The binder covered a stretch of an HD domain-containing protein where helices lay beside a short loop. Arginines and histidines dotted this surface, with nonpolar side chains between them and a phenylalanine at the end of the chain.

The target sequence: MSTWARNTARRLLAAELPRRWAHTAGVARRAEHVARVLPAPDRDLLVAAAWLHDIGYAAELADTGLHPLDGARYLRRAGVQDRVCGLVAYHSGAAAVAELTGLAGALREFADNQGRLRDALWYCDMSTGPDGQPTTVQSRLAEIRQRRGPDDPVVRALALNGDERLAAVRRTHRLLRRAF

The starting design, a helical minibinder of 93 residues: MSSAEKEAVIRRLRNENLRYAQEHGLEGSEIAFRVDVLLQSLAEAIEEGEDPSAILELFRRAVAEAASSPSSSEEYVEFIRRVLEKLEEALGA

Predicted complex (target, then binder):
């Protein structure tokens, strides 16, 4: 799955959105290291979801303007398994953004499967900068606020999902610490 | 050195390693990732009042493994040796 996911993300993002592509590749590289703390069946799913998480920014896929939802809908149409579609739909606290933008009903088309796999995807996304560089969660959040501004729904959503984002990152970090 | 001062040193060293990785194309490096996780773990141990000795030993081992690995650059190994020296100074090792 992860080879197909990488090729799909490259096709949708690399030429049109090269910075988003660089970020996506960075998240996928981090996912390859983080996958070691997951059960073997979930490792490929993490890496695939990392490659696919931001495809909804592609003009071909953009519909509602909520990229997790737009990406997940594309993946469902492409026959991708529901667990991966759900990971993309709900990545990095997307539910709160959907609430603020009137898309919560549409987002509920996808299941939000809590657990280590979901947490690991959020960790990878939250610890990778906009150019694919490794970063801290604090620097990543500061960059998001700076780039988007205080009125952006993603920034406003941090009042709702900030604790959940940090908890997912902390749970994943603890698993990594134990693995070394 | 106060716990707050120790934590600040460790977090600065963590940022230095992250910047080094970006500047030298080490974003996919397993050793650079491991060093990052260990530096964050050291900072958390200091913040929580825990003994950092076991984590510091894991860091020493990571440096030694990188030094013996043909896939690790001599420049990065020297960089993380300097990080280790500063950790030992700050933690009183």
């Amino acid at each position: 799955m992860s080879t197909w996911a990488r090729n799909t993300a490259r096709r949708l993002l690399a030429a049109e959105l090269p910075r988003r592509w660089a970020h996506t590749a960075g998240v996928a590289r981090r996912a390859e290291h983080v996958a070691r703390v997951l059960p073997a069946p979930d490792r490929d799913l993490l890496v695939a979801a990392a490659w696919l998480h931001d495809i909804g920014y592609a003009a071909e896929l953009a519909d509602t303007g909520l990229h997790p939802l737009d990406g997940a809908r594309y993946l469902r149409r492409a026959g991708v398994q529901d667990r991966v579609c759900g990971l993309v739909a709900y990545h990095s606290g997307a539910a709160a953004v959907a609430e603020l933008t009137g898309l919560a009903g549409a987002l509920r088309e996808f299941a939000d499967n809590q657990g280590r796999l979901r947490d690991a995807l959020w960790y990878c996304d939250m610890s990778t900068g906009p150019d694919g560089q490794p970063t801290t969660v604090q620097s990543r959040l500061a960059e998001i606020r700076q780039r988007r501004g205080p009125d952006d729904p993603v920034v406003r959503a941090l009042a709702l999902n900030g604790d959940e984002r940090l908890a997912a990152v902390r749970r994943t970090h603890r698993l990594l610490r134990r693995a070394f | 050195m106060s716990s707050a001062e120790k934590e600040a040193v460790i977090r600065r060293l963590r940022n230095e390693n992250l910047r080094y990785a970006q500047e030298h194309g080490l974003e996919g490096s397993e050793i650079a990732f491991r060093v990052d996780v260990l530096l964050q773990s050291l900072a958390e141990a200091i913040e929580e009042g825990e003994d950092p000795s076991a984590i510091l030993e894991l860091f020493r081992r990571a440096v030694a493994e990188a030094a013996s690995s043909p896939s690790s650059s001599e420049e990065y190994v020297e960089f993380i040796r300097r990080v280790l020296e500063k950790l030992e100074e700050a933690l009183g090792a």

All structures and binding effects here came from computation, not measurement. Each step mutated the template, meaning the best design so far, and only a higher-ranking variant replaced it.

## Step 1: Gln40→Ile + Glu44→Lys

On the binder's second helix, Gln40 rested against target His173, which Glu44 only grazed. The double mutation was predicted to destabilize the complex. Ile40 kept the histidine contact, but Lys44 sat near target Arg170. Charge repulsion may have contributed, although neither mutation was tested alone.

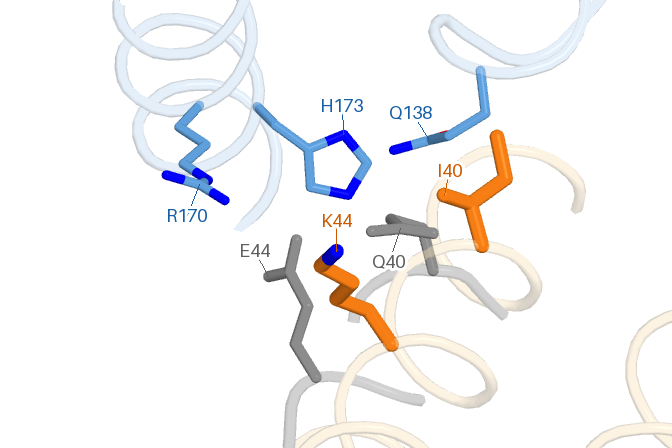
Gln40→Ile + Glu44→Lys, with old side chains in gray, new ones in orange, and target Gln138, Arg170 and His173 in blue. The close-ups each come from a single predicted structure, whose polar contacts are dashed; the text counts only contacts that most of the models share.

## Step 2: Glu44→Asp

Glu44, at the fringe of target His173, was shortened by one carbon. The variant ranked lower. Asp44 still brushed that histidine, while binder Ser41 moved its hydrogen bond from there to target Arg177. These contacts gave no clear explanation.

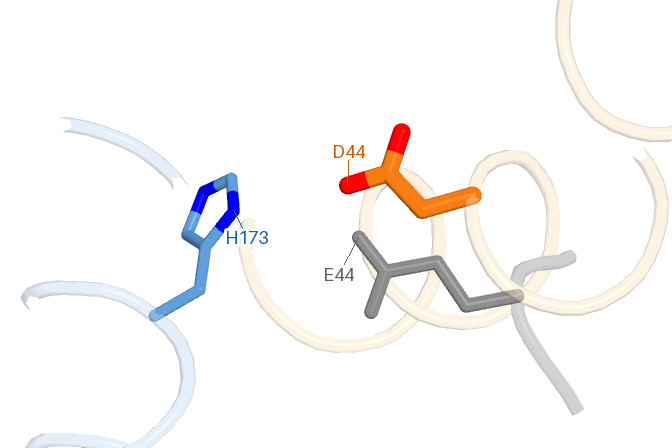
Glu44→Asp beside target His173.

## Step 3: Gln22→His + Arg34→Lys

Gln22, on the binder's first helix, touched target Gln133, and Arg34, on the second, touched target Phe180. The modelled interface improved, and this variant became the template. Both new residues kept the same partners, while a backbone hydrogen bond to target His33 passed from binder Gly28 to Glu27. This step alone could not assign the credit.

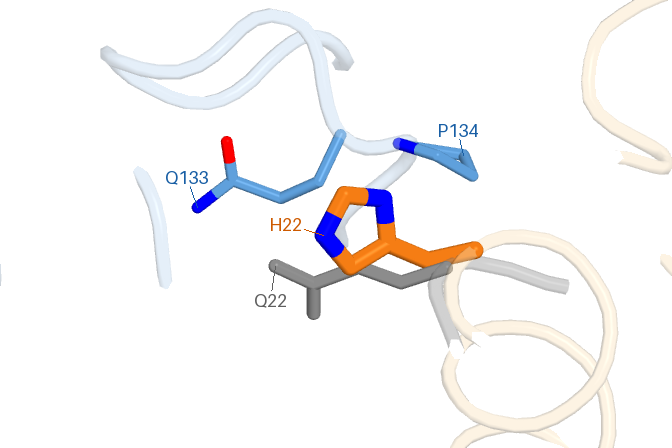
Gln22→His near target Gln133 and Pro134.

## Step 4: Phe33→Gln + Gln40→Tyr

On the second helix, binder Phe33 nestled among target Arg30, His33, Val34 and Leu176, while Gln40 met target His173. The predicted loss was large. The binder shifted, with Tyr40 against target Val169 and His173, and Gln33 retaining only target His33, now through a hydrogen bond. Losing the ring's packing was a plausible cause, though Tyr40 may have shared the blame.

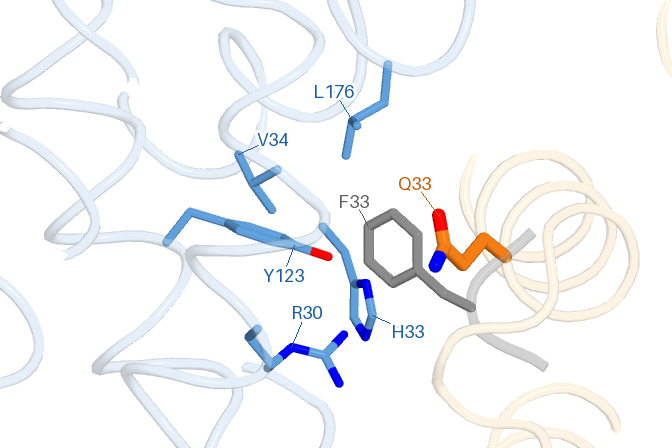
Phe33→Gln among target Arg30, His33, Val34, Tyr123 and Leu176.

## Step 5: Glu27→Asp

Glu27, in a binder loop, lay against target Arg29 and Pro134 and made a backbone hydrogen bond to target His33. The ranking hardly moved, so the template stayed. Asp27 kept the proline contact and formed a salt bridge with the arginine, suggesting that either acid suited this spot.

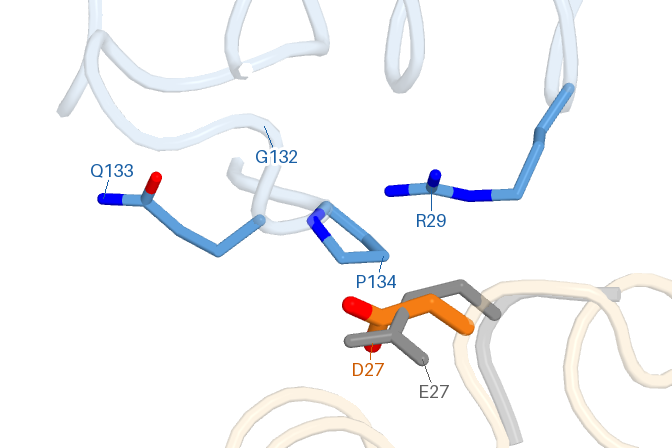
Glu27→Asp near target Arg29 and Pro134.

## Step 6: Lys34→Trp

Binder Lys34 leaned on target Phe180. Tryptophan brought neither a predicted gain nor a loss and was not kept. Its larger ring also reached target Leu176, but extra contact here apparently counted for little.

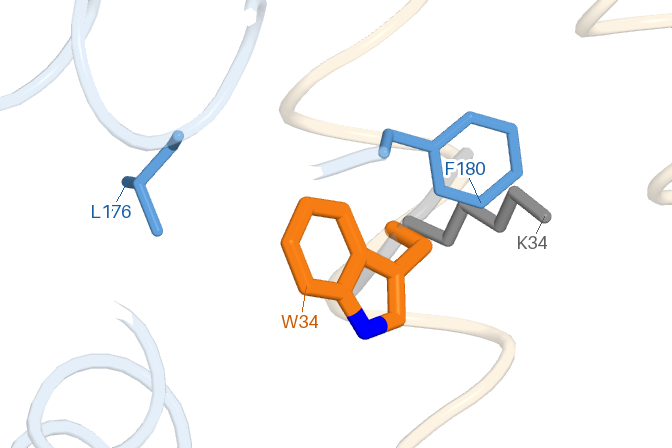
Lys34→Trp beside target Leu176 and Phe180.

## Step 7: Lys34→Arg + Ile55→Val

Lys34 touched target Phe180, whereas Ile55, on the binder's third helix, had no steady target partner. The variant ranked about level with the template. Arg34 met the same phenylalanine, and Val55 made no lasting contact. Restoring arginine seemed to cost nothing, which pointed to His22 as the likelier source of the gain in step 3.

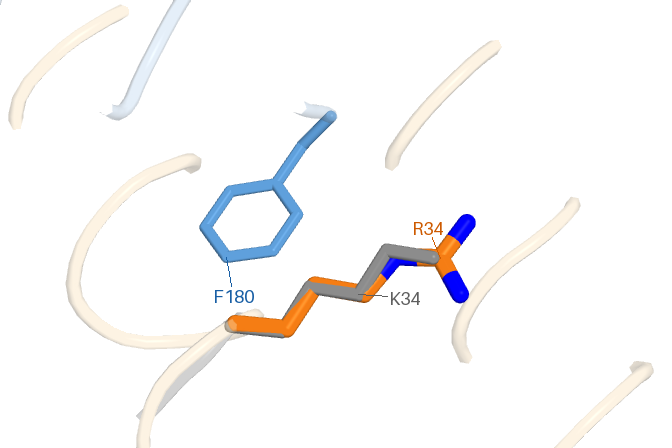
Lys34→Arg next to target Phe180.

## Step 8: Phe33→Met

Binder Phe33, surrounded by target Arg30, His33, Val34 and Leu176, was now mutated alone. The result was expected to be a much weaker binder. Of those partners, methionine held only the histidine. Being nonpolar was apparently insufficient, and the site probably needed the ring's broad, rigid shape.

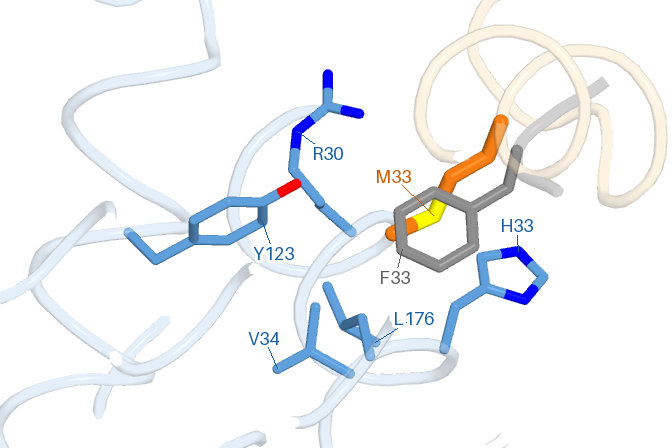
Phe33→Met among target Arg30, His33, Val34, Tyr123 and Leu176.

## Step 9: Val37→Asp

One helical turn along, binder Val37 sat against target His173, Leu176 and Phe180. The modelled interface deteriorated sharply. Asp37 hydrogen-bonded to target His33 but kept only the phenylalanine among its old partners. Stripping water from a charged group is costly, and a hydrogen bond probably could not repay both that and the lost packing.

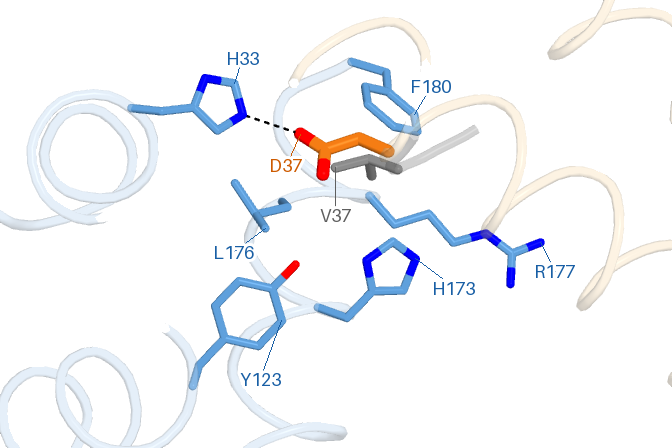
Val37→Asp amid target His33, His173, Leu176 and Phe180.

## Step 10: Ala21→Val

Ala21, on the binder's first helix, just skimmed target Pro134. Valine was predicted to stabilize the complex and was carried forward. It touched the proline just as lightly, and no other contacts changed, leaving the gain unexplained.

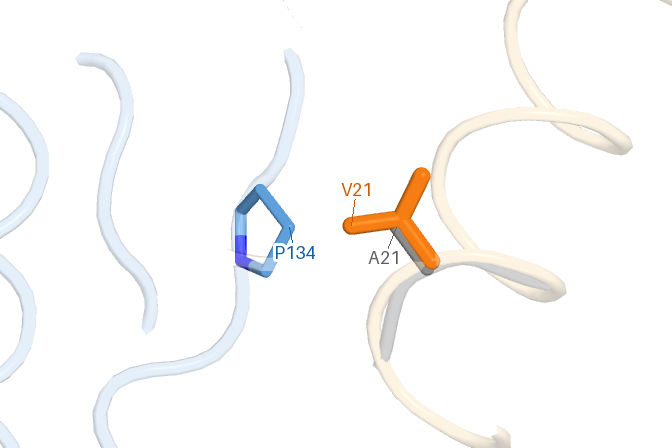
Ala21→Val beside target Pro134.

## Step 11: His22→Arg

Binder His22 lay against Gln133 and Pro134 in the target's loop. Arginine brought a predicted loss. It kept the glutamine contact but lost the proline, suggesting that a compact ring fitted this loop better than a long, flexible chain.

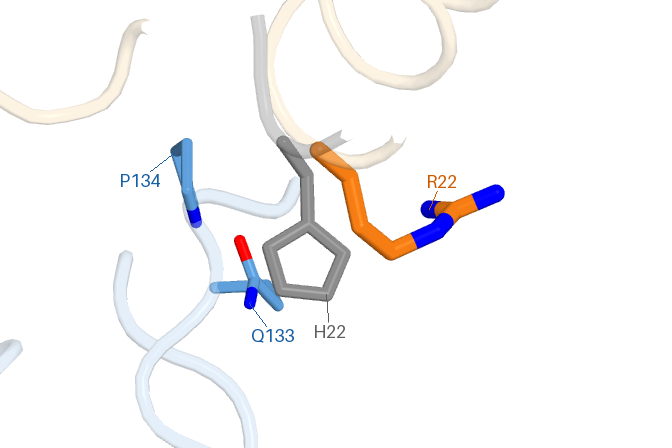
His22→Arg near target Gln133 and Pro134.

## Step 12: Asp36→Glu

Asp36, on the binder's second helix, formed a salt bridge with target Arg30. Lengthening it left predicted binding about the same, and the template was retained. Glu36 made the same bridge, so the acid's exact reach seemed unimportant.

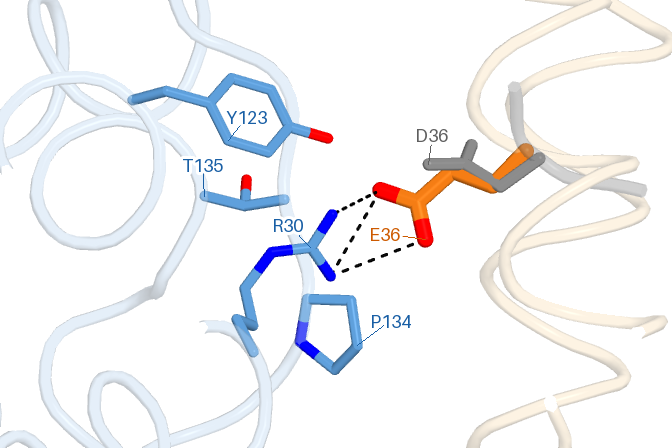
Asp36→Glu with target Arg30, Tyr123, Pro134 and Thr135.

## Step 13: Lys34→Leu

This mutation removed the charge of binder Lys34, next to target Phe180. The modelled interface was no better or worse. Leu34 rested on the same ring, which suggested that lysine's carbon chain, rather than its charge, had supplied the contact.

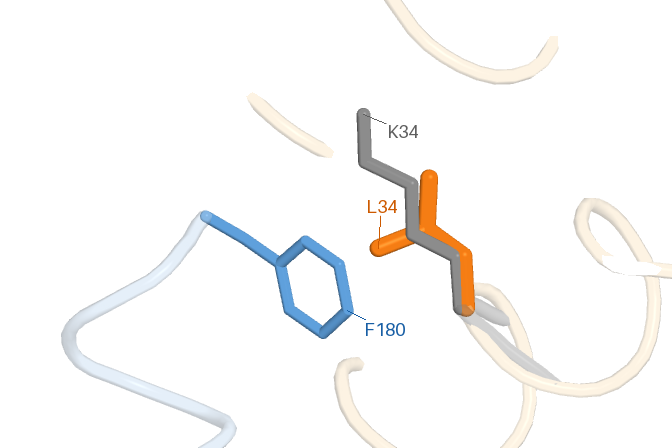
Lys34→Leu next to target Phe180.

## Step 14: Arg14→Ala

Arg14, on the binder's first helix, touched target Thr136 and lay close to target Arg30. The alanine variant ranked higher and became the template. Ala14 scarcely reached the threonine, but binder Arg11 and Asn15 gained hydrogen bonds to target Gln138 and Ser139, respectively. These bonds, along with relief from repulsion between positive charges, probably outweighed the contacts lost elsewhere.

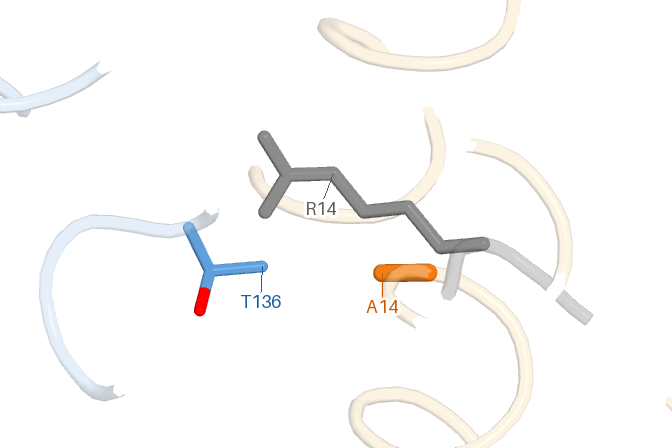
Arg14→Ala beside target Thr136.

## Step 15: Glu30→Lys + Leu58→Asn

Binder Glu30 made a hydrogen bond to target His33 and a salt bridge with target Arg36, while Leu58, on the third helix, touched target Arg177. Predicted stability barely changed, and neither mutation was kept. Lys30 now placed a positive charge by target Arg36, and Asn58 had no steady partner. The contacts did not explain this tolerance.

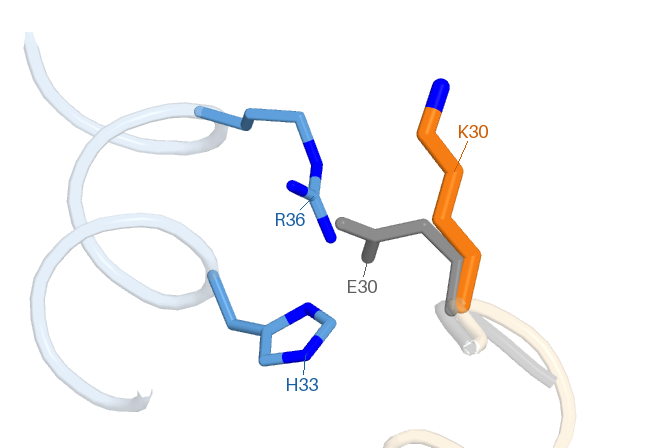
Glu30→Lys near target His33 and Arg36.

## Step 16: Glu44→Asp

In the current template, Glu44 lay against target Arg170 and hydrogen-bonded to target His173. Aspartate ranked about equal this time and was not adopted. It gave up the histidine but formed a salt bridge with the arginine, a possible compensation that was absent in step 2.

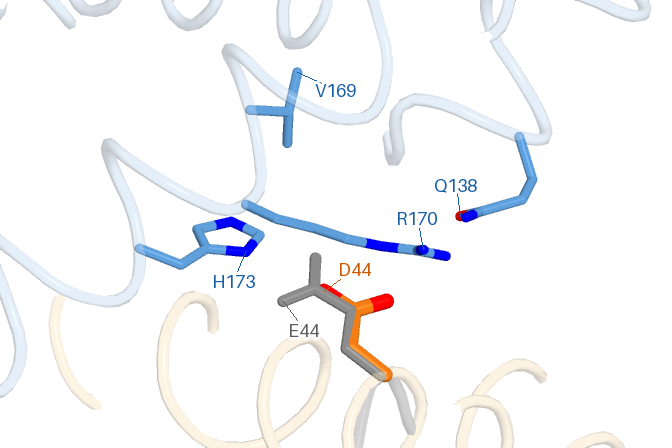
Glu44→Asp among target Gln138, Val169, Arg170 and His173.

## Step 17: Asp36→Glu + Glu44→Leu

Binder Asp36 paired with target Arg30, and Glu44 contacted target Arg170 and His173. The double mutant was expected to be a weaker binder. Glu36 preserved its salt bridge, but Leu44 only brushed target Gln138, Arg170 and His173. Since Asp36→Glu alone had been neutral on an earlier template, losing the acid at position 44 was the likelier cause.

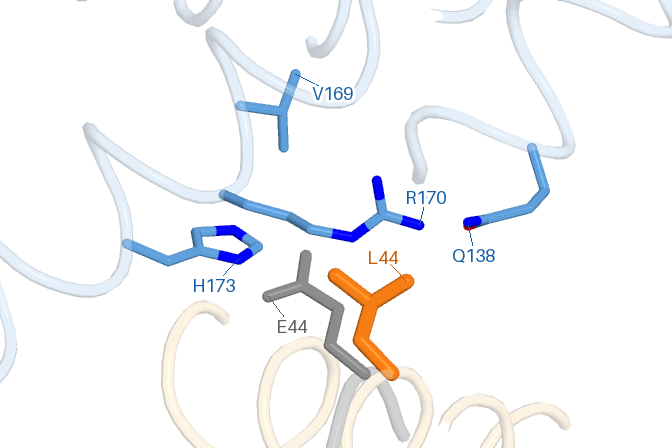
Glu44→Leu among target Gln138, Val169, Arg170 and His173.

## Step 18: Lys34→Phe

Binder Lys34, still against target Phe180, was exchanged for an aromatic residue. The ranking held steady. Phe34 reached both Leu176 and Phe180 on the target, while binder Val37 lost touch with the latter, so one contact may simply have replaced another.

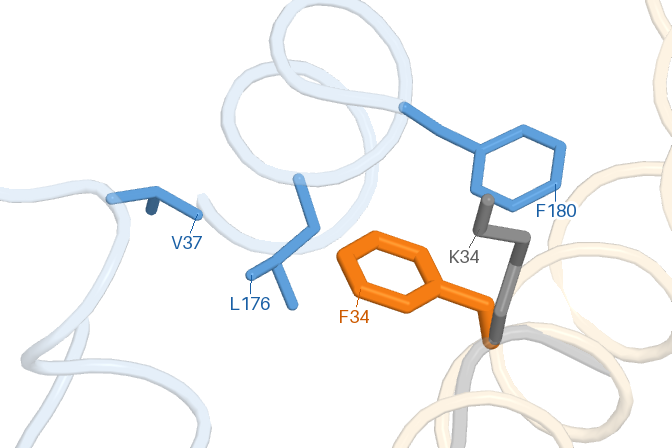
Lys34→Phe near target Val37, Leu176 and Phe180.

## The resulting design

The best design came from step 14 and ranked far higher than the start. It carried Arg14→Ala + Ala21→Val + Gln22→His + Arg34→Lys, and its interface was predicted with confidence.

Its sequence: MSSAEKEAVIRRLANENLRYVHEHGLEGSEIAFKVDVLLQSLAEAIEEGEDPSAILELFRRAVAEAASSPSSSEEYVEFIRRVLEKLEEALGA

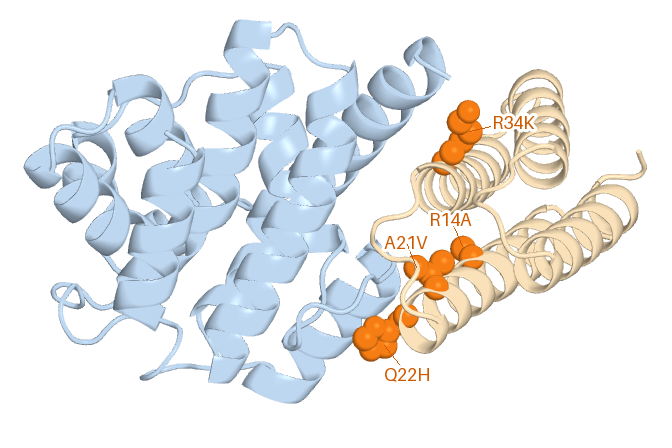
The whole final complex, with the target in pale blue, the binder in pale orange, and side chains that differ from the start as orange spheres.

## What this target wanted

The predictions favored a nonpolar center on the binder's second helix. In the best design, Phe33 lay against target Arg30, His33, Tyr123 and Leu176, and Val37 against target His173, Leu176 and Phe180. Every large predicted loss involved replacing one of these two binder residues.

Around that center, the favored design set acids opposite target arginines. Either aspartate or glutamate served at binder positions 27 and 36, while glutamate was the safest choice at 44. Binder Glu47 and Glu48 also paired with target Arg170, though neither was varied. Not every salt bridge seemed essential, as the charge reversal at binder position 30 suggested.

On the binder's first helix, the predictions preferred alanine over arginine at 14, valine over alanine at 21, and histidine at 22 against the target's loop. Binder position 34 accepted basic, aliphatic and aromatic side chains alike, with no reward for bulk. The binder changes to avoid, by these predictions, were arginine at 14 or 22, probably lysine or leucine at 44, and above all an aspartate at 37 or the loss of the aromatic ring at 33.